# Engineering a nanobody against maize cyanate hydratase

The target was cyanate hydratase from Zea mays, an enzyme that breaks down cyanate.

Target sequence: MEASGEKAAVVRRLMEAKEVSGKTFSGIAAETGLTNVYVAQLLRRQAQLKADTVPALRAALPTLTDDLIELMMQPPFRSYHPNIVHEPAIYRLNEAVMHFGESIKEIINEEFGDGIMSAIDFYCSVDKVEGADGKDRVVVTFDGKYLPYTEQKSEHMMSRPTRKTS

Starting nanobody: EVKLVESGGGLVQPGGSLRLSCAASGRTDLIIYTGWYRQTPGKQRDLVAGIDDKGKTLYGDSVKGRFTISRDNTKNTVYLQMNSLKPEDTAVYYCAALEVDYSVNTSNLYWGQGTQVTVSS

Computed backbone of the complex, before any changes:
């Protein structure tokens, strides 16, 4: 596996633009109408910047240069560092998914049907809230579209010409 | 390499004015942004004002209308004119410059040593 030095250099410049702004991810999110995790995804080149978001992002991060904006508008090569699974903040989330996973799926079946939550039509945020005991709590929200499994009728595999529907 | 030297700090009464200077030396032709930041003990560094290489300015909410950032390219110096000063403006003021070298796709953020501004009667 080869790490991209070009991506790392662009991400460094994007993160410096955030540092210069003096803003948090949540602060930029509030100014742009995006979730704070999606702002982080944009600055890490894990999401594509859309044209209608450019004005708000420029206003939030005034040192974004035109070349950075152009780069951010290209489709990213989505990846993650393989060792992220060893970071305790992350592997505890993975543990929660595994330990609660059967119960989560049973409830999805009961409330929606046989399907999944999309990770593409999807919103992710991290919020700091005060718990009932007065201590800080981390709330991670996954909000994704319900997608039922397709009944895989063979006749549908070859009868879907996308170019002919217009 | 870029070196930044702040000056112009000091003691001033509420309602008074000060002008801070940030003189840049070294390889200054690649600087695309210079900003002023301030820090009080125990708190994070806050954006005060910034100016880019095209002359576009930005200001922190608490200083809008009272502070003005400007640049003299012949002296490689960025100024912060601070008017109507309040006790809550008391802080160490830092200059920062963002350098971008497009030929090797690198950037550097340089900081000055800071200058104290104290607003008290």
């Amino acid at each position: 596996m080869e790490a991209s030095g070009e991506k790392a250099a662009v991400v460094r410049r994007l993160m410096e633009a955030k540092e210069v702004s003096g803003k948090t991810f949540s602060g930029i999110a509030a100014e742009t109408g995006l979730t704070n995790v999606y702002v982080a995804q944009l600055l890490r080149r894990q999401a594509q910047l859309k044209a209608d978001t450019v004005p708000a992002l420029r206003a939030a991060l005034p040192t974004l240069t035109d070349d950075l904006i152009e780069l951010m508008m290209q489709p990213p090569f989505r990846s993650y560092h393989p060792n992220i699974v060893h970071e305790p903040a992350i592997y505890r989330l993975n543990e929660a998914v595994m330990h609660f996973g059967e119960s989560i799926k049973e409830i999805i079946n009961e409330e929606f049907g046989d399907g999944i939550m999309s990770a593409i039509d999807f919103y992710c945020s991290v919020d700091k809230v005060e718990g009932a005991d007065g201590k800080d709590r981390v709330v991670v929200t996954f909000d994704g579209k319900y997608l039922p499994y397709t009944e895989q009728k063979s006749e549908h595999m070859m009868s879907r010409p996308t170019r002919k529907t217009s | 390499e870029v070196k930044l030297v702040e000056s112009g700090g000091g003691l001033v009464q509420p309602g008074g004015s000060l002008r801070l200077s940030c003189a840049a030396s070294g390889r200054t032709d690649l600087i695309i942004y210079t900003g002023w930041y301030r820090q009080t003990p125990g708190k994070q560094r806050d954006l005060v004002a910034g100016i880019d290489d095209k002359g576009k300015t930005l200001y922190g909410d608490s200083v809008k209308g009272r502070f003005t950032i400007s640049r003299d390219n012949t002296k490689n110096t960025v100024y912060l004119q601070m008017n109507s000063l309040k006790p809550e403006d008391t802080a160490v003021y830092y200059c920062a410059a963002l350098e971008v070298d497009y030929s090797v796709n690198t950037s550097n953020l340089y900081w000055g040593q800071g200058t104290q501004v104290t607003v008290s009667s």

The site considered here comprised target residues Arg12, Arg13, Glu16, Glu19, Val20, Ser21 and Asp67 in helices, and Gly22, Pro62, Thr63 and Thr65 in loops. Numbering is sequential along each chain and follows no antibody scheme.

However plausible, the structures and binding effects described here were computed, not measured. Each variant was made from, and compared with, the best design so far, called the parent. The starting nanobody could not be placed reliably on the target, so its contacts were unknown.

## 1. Position 30

Leucine 30, in the nanobody's first binding loop (CDR1), was changed to glycine. In essence, the substitution left predicted binding as it was, and it was not kept. The complex remained too uncertain to show what role, if any, the leucine had played.

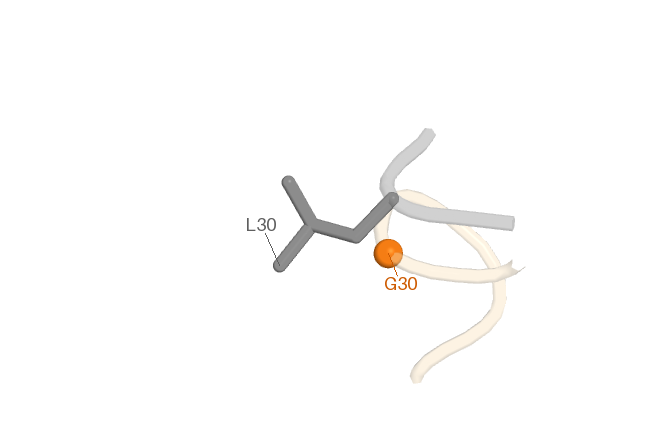
Leucine 30 to glycine, with the old side chain gray and the new orange; target residues, blue in close-ups, are too distant to appear here. The close-ups each come from a single predicted structure, whose polar contacts are dashed; a bond that most other predictions lack is treated as absent in the text.

## 2. Position 105

Asparagine 105 in CDR3 was changed to aspartate. Grafting this substitution onto the parent loosened its modelled grip, and it was dropped. It added a negative charge with little change in shape, but no dependable structure showed where that charge lay.

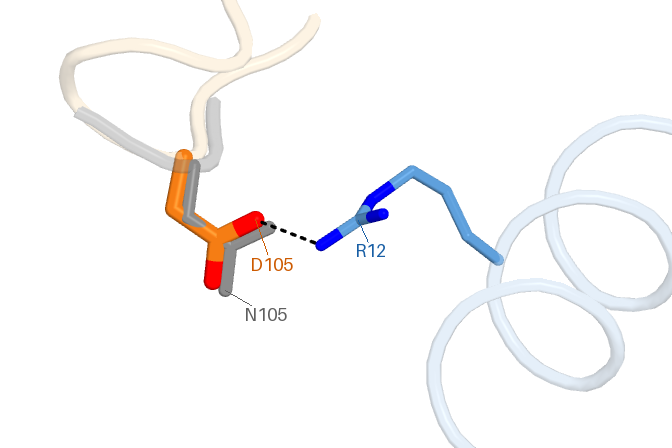
Asparagine 105 to aspartate, with target Arg12 and the parent overlaid on the new pose.

## 3. Position 29

Aspartate 29 in CDR1 was changed to serine. Introduced into the parent, this produced essentially no change in predicted binding and was not retained. The binding mode stayed unresolved, and the lost charge seemed to matter little.

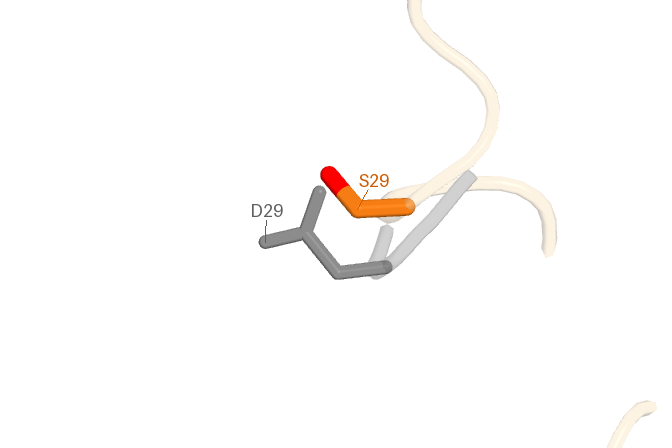
Aspartate 29 to serine, with no target residue near enough to draw.

## 4. Positions 54 and 109

Lysine 54 in CDR2 was changed to asparagine, and leucine 109 in CDR3 to histidine. Together they reduced predicted binding, so the parent stood. With no reliable placement, the loss could not be assigned to either the missing charge or the more polar ring.

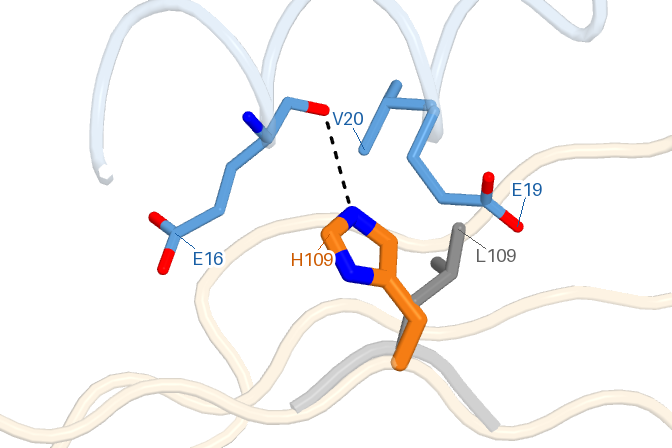
Leucine 109 to histidine, parent overlaid, with target Glu16, Glu19 and Val20.

## 5. Positions 98 and 108

In CDR3, leucine 98 was changed to arginine and asparagine 108 to tyrosine. Grafting the pair onto the parent weakened its computed hold, and both were discarded. Added charge or bulk may have been responsible, but the model was too uncertain to say.

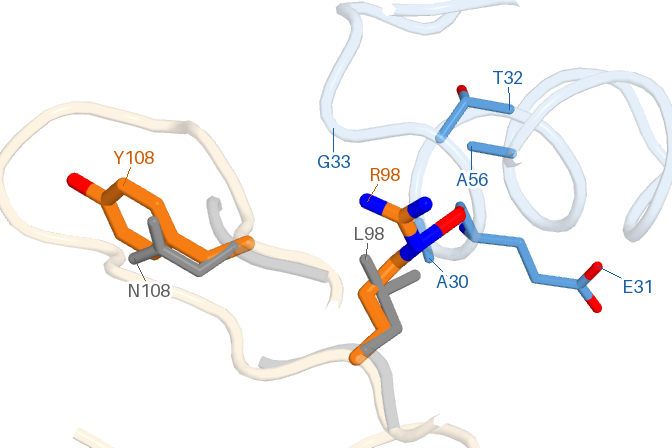
Leucine 98 to arginine and asparagine 108 to tyrosine, parent overlaid, with target Ala30 through Gly33 and Ala56.

## 6. Position 33

Tyrosine 33 in CDR1 was changed to leucine. This produced a loss in predicted binding, and tyrosine stayed. Although contacts remained undefined, the result suggested that a branched aliphatic side chain could not stand in for the aromatic one.

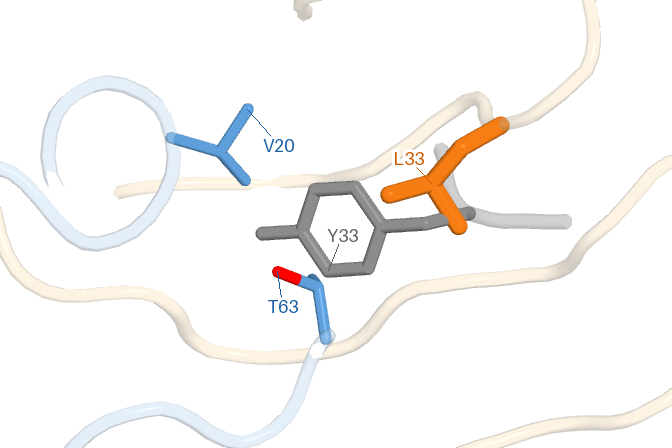
Tyrosine 33 to leucine, with target Val20 and Thr63.

## 7. Position 109

Leucine 109 was changed to tryptophan. The predicted effect was to reduce binding, and the variant was set aside. The large indole ring may have been hard to accommodate, though no trustworthy structure confirmed this.

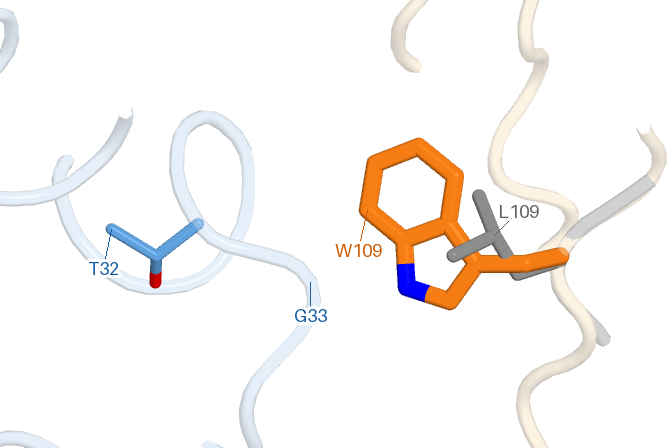
Leucine 109 to tryptophan, parent overlaid, with target Thr32 and Gly33.

## 8. Position 107

Serine 107 in CDR3 was changed to lysine. Placing it in the parent loosened the expected grip, so serine remained. The nanobody's orientation was still doubtful, but a long cationic chain apparently served less well than a small hydroxyl-bearing one.

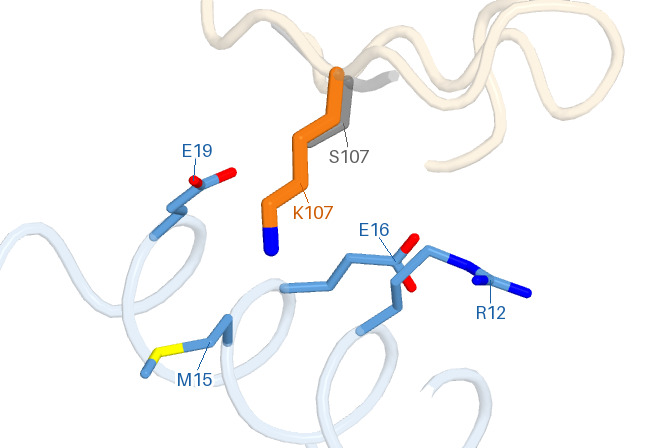
Serine 107 to lysine, parent overlaid, with target Arg12, Met15, Glu16 and Glu19.

## 9. Position 33

Tyrosine 33 was changed to glutamate. Introduced into the parent, the substitution produced a loss in computed binding and was rejected. No contacts could be assigned, but as with leucine, removal of the ring was a possible cause.

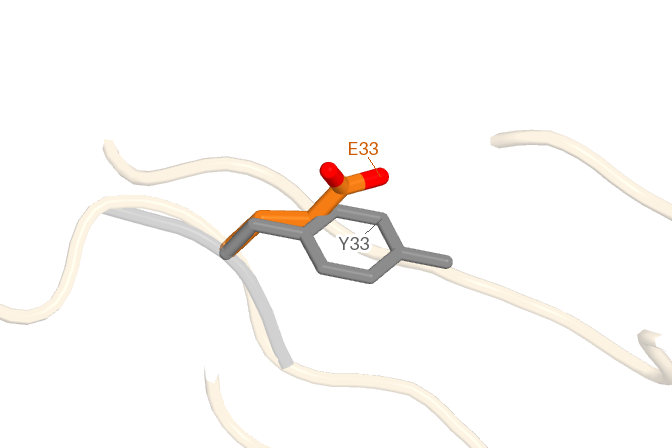
Tyrosine 33 to glutamate, parent overlaid, with no target residue in drawing range.

## 10. Position 105

Asparagine 105 was changed to tyrosine. This lowered predicted binding, and the parent was retained. Neither an acid nor an aromatic ring had matched asparagine, for reasons the unsettled structures did not reveal.

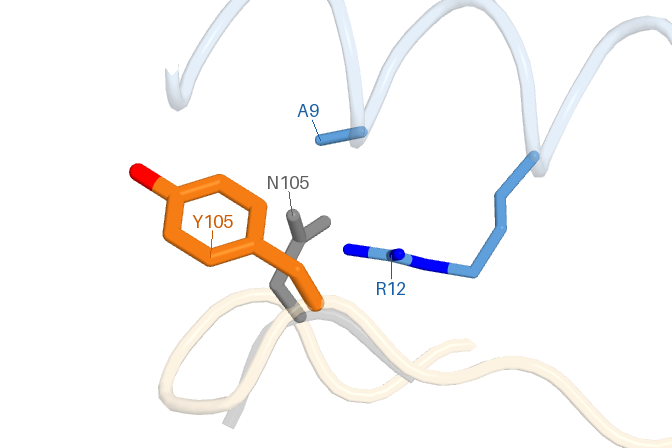
Asparagine 105 to tyrosine, parent overlaid, with target Ala9 and Arg12.

## 11. Position 100

Valine 100 in CDR3, whose partners were unknown, was changed to serine. Grafting it onto the parent left the modelled grip about the same, and valine was kept. The variant could nevertheless be placed on the target, with Ser100 hydrogen-bonded to target Arg12 and Glu16. Such bonds replace bonds to water, which may explain why they brought no net gain.

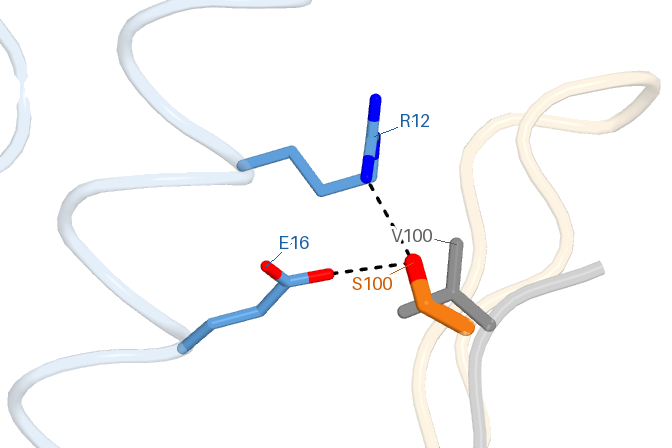
Valine 100 to serine, parent overlaid, with target Arg12 and Glu16.

## 12. Positions 33 and 102

Tyrosine 33 was changed to phenylalanine, and tyrosine 102 in CDR3 to leucine; neither tyrosine had defined contacts. The pair produced a gain in predicted binding, and this variant became the parent.

Phe33 packed against target Val20 and Thr63, while Leu102 rested against target Asp67. Phenylalanine retained the ring without the hydroxyl, plausibly suiting the methyl groups of valine and threonine, and leucine may have fitted more easily than a bulky tyrosine. Neither substitution could be credited separately.

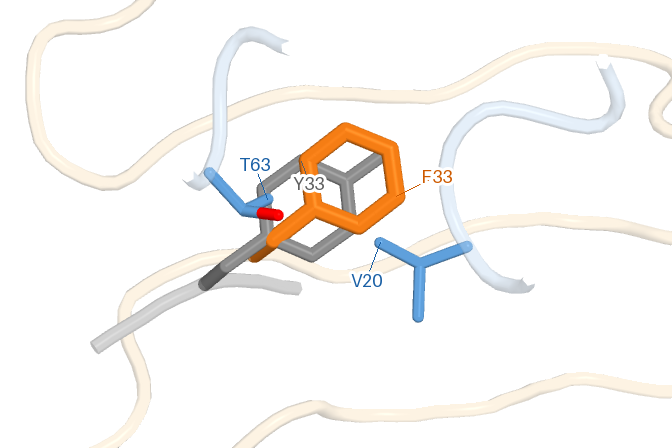
Tyrosine 33 to phenylalanine, with target Val20 and Thr63.

## 13. Positions 33 and 109

Phenylalanine 33 was changed to lysine and leucine 109 to arginine. Phe33 had lain against target Val20 and Thr63, and Leu109 against target Glu19 and Val20. The substitutions sharply reduced predicted binding and were discarded.

The nanobody no longer adopted a reliable position. Two charges probably made poor replacements for the nonpolar groups around target Val20, even with an acidic residue nearby.

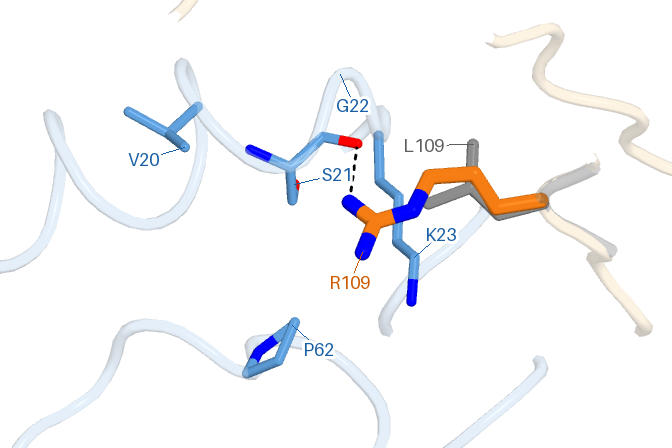
Leucine 109 to arginine, parent overlaid, with target Val20 through Lys23 and Pro62.

## 14. Position 106

Threonine 106 in CDR3, which had made no persistent contact with the target, was changed to aspartate. Grafting this onto the parent improved its modelled grip, and the substitution was carried forward.

Asp106 formed a salt bridge with target Arg12, the likely source of the gain. Aspartate at neighbouring position 105 had been unfavourable in an earlier parent, suggesting that the placement of the charge mattered.

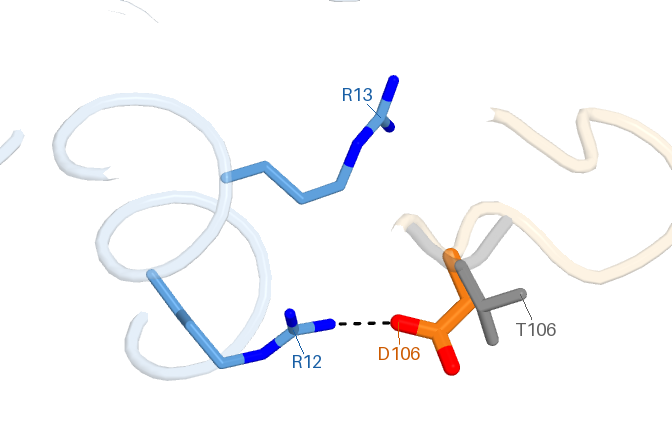
Threonine 106 to aspartate, with target Arg12 and Arg13.

## 15. Position 58

Leucine 58 in CDR2, which had touched target Pro62, was changed to methionine. Introduced into the parent, it produced a gain in computed binding and was adopted.

Met58 touched the same proline, so no new partner explained the result. Its flexible, unbranched chain may simply have followed the proline ring more closely.

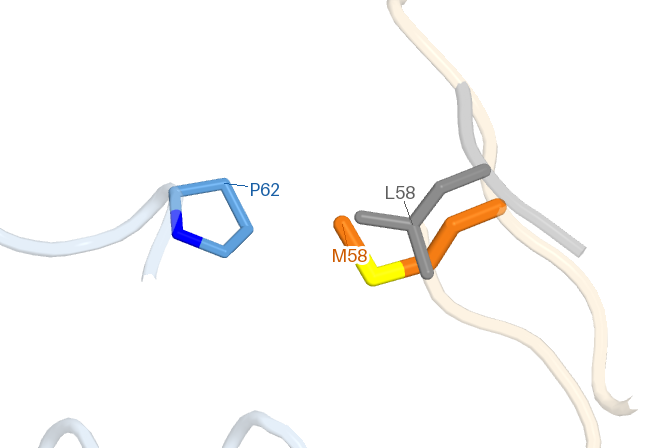
Leucine 58 to methionine, with target Pro62.

## 16. Position 98

Leucine 98, which had nestled against target Val20 and Thr63, was changed to tyrosine. The substitution reduced predicted binding, and leucine was retained.

Tyr98 kept both partners and also reached target Glu16. Wider contact was therefore no guarantee of improvement: the larger side chain may have crowded the patch or partly buried polar groups.

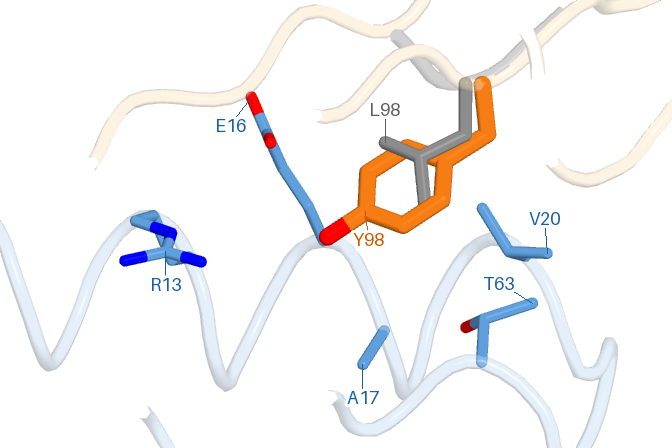
Leucine 98 to tyrosine, with target Arg13, Glu16, Ala17, Val20 and Thr63.

## 17. Position 32

Isoleucine 32 in CDR1, which had only grazed target Thr63 and Thr65, was changed to histidine. Grafting it onto the parent greatly loosened the predicted grip, and it was rejected.

His32 made no lasting contact with the target. Elsewhere, nanobody Tyr37, Val100 and Leu102 lost their packing against target Val20, Thr65 and Asp67, respectively. Such widespread losses suggested that isoleucine had supported the shape or seating of the binding surface.

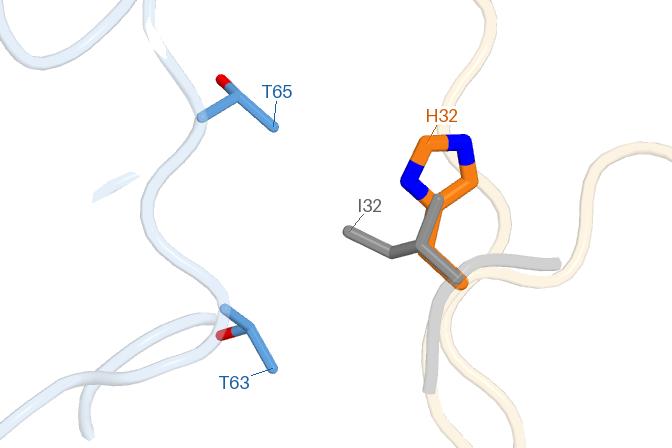
Isoleucine 32 to histidine, with target Thr63 and Thr65.

## 18. Positions 33 and 107

Phenylalanine 33 was changed to asparagine and serine 107 to tryptophan. Phe33 had contacted target Val20 and Thr63. Ser107 had made a backbone hydrogen bond to target Arg12, leaned on Arg13 and hydrogen-bonded to Glu16. The pair produced a large loss in predicted binding and was dropped.

No dependable binding mode remained. Removing the ring at 33, forcing bulk into the serine's polar surroundings, or both could have been responsible.

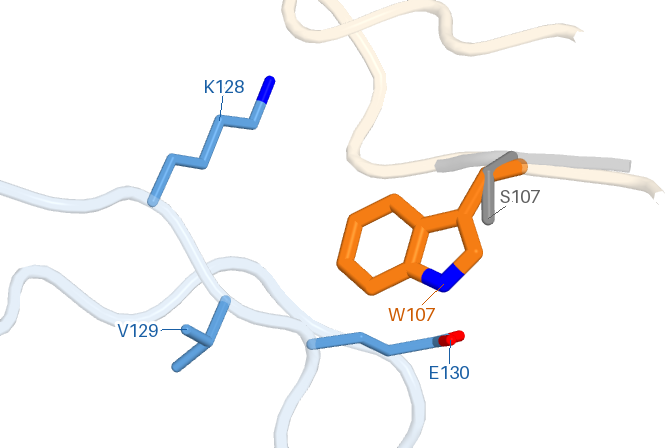
Serine 107 to tryptophan, parent overlaid, with target Lys128, Val129 and Glu130.

## 19. Positions 33 and 102

Phenylalanine 33 and leucine 102 were each changed back to tyrosine. The former had touched target Val20 and Thr63, the latter target Asp67. The reversion reduced predicted binding, and the parent stood.

Both tyrosines kept those partners, and Tyr102 also reached target Thr65. However, nanobody Leu98, Val100 and Ser107 lost their packing against target Val20, Thr65 and Arg13, respectively. The tyrosines may have displaced CDR3, although their individual effects again could not be separated.

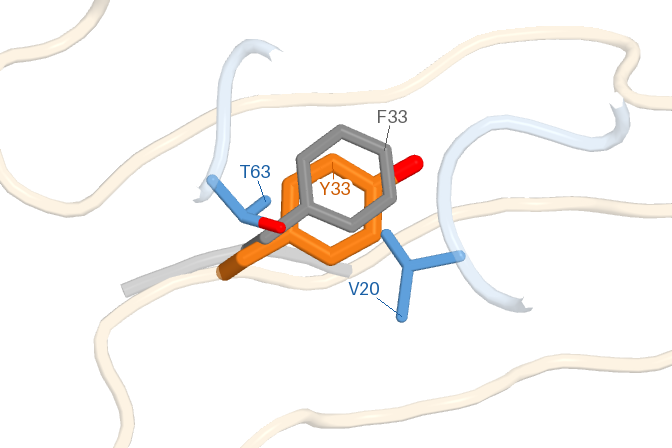
Phenylalanine 33 to tyrosine, with target Val20 and Thr63.

## The resulting design and the target's preferences

The best design was variant 15, which combined tyrosine 33 to phenylalanine, leucine 58 to methionine, tyrosine 102 to leucine and threonine 106 to aspartate. It was predicted to bind far better than the starting nanobody, and its interface was modelled with moderate confidence.

Final sequence: EVKLVESGGGLVQPGGSLRLSCAASGRTDLIIFTGWYRQTPGKQRDLVAGIDDKGKTMYGDSVKGRFTISRDNTKNTVYLQMNSLKPEDTAVYYCAALEVDLSVNDSNLYWGQGTQVTVSS

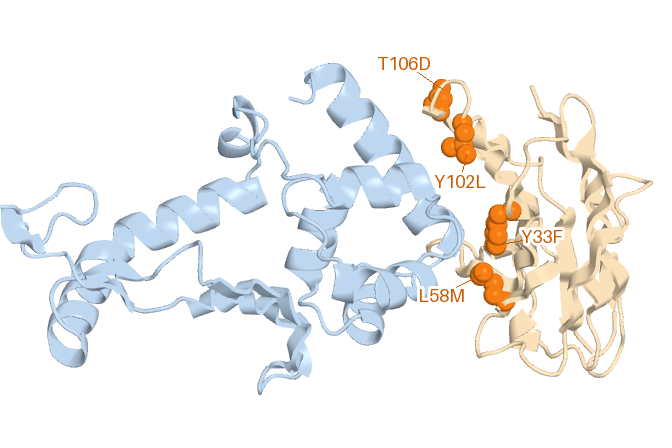
The final complex, with the target pale blue, the nanobody pale orange and the substituted side chains as orange spheres.

The predictions favoured a nonpolar cluster around target Val20. Nanobody Phe33 and Leu98 spanned that valine and target Thr63, while Leu109 covered it alongside target Glu19. From the framework, Tyr37 packed against the same valine and hydrogen-bonded to its backbone, and Leu47 met target Ser21. Nanobody Met58, Val100 and Leu102 extended the packing to target Pro62, Thr65 and Asp67, respectively, with Ile32 as a likely support.

At the charged part of the site, the predictions favoured an acid at nanobody position 106 to pair with target Arg12, and a small hydrogen-bonding serine at 107 beside target Arg12, Arg13 and Glu16.

They disfavoured losing the ring at nanobody position 33, placing histidine at 32, substituting aspartate or tyrosine at 105, and enlarging 98, 107 or 109. Positive charges in the nonpolar cluster also appeared best avoided, although that evidence came only from paired substitutions.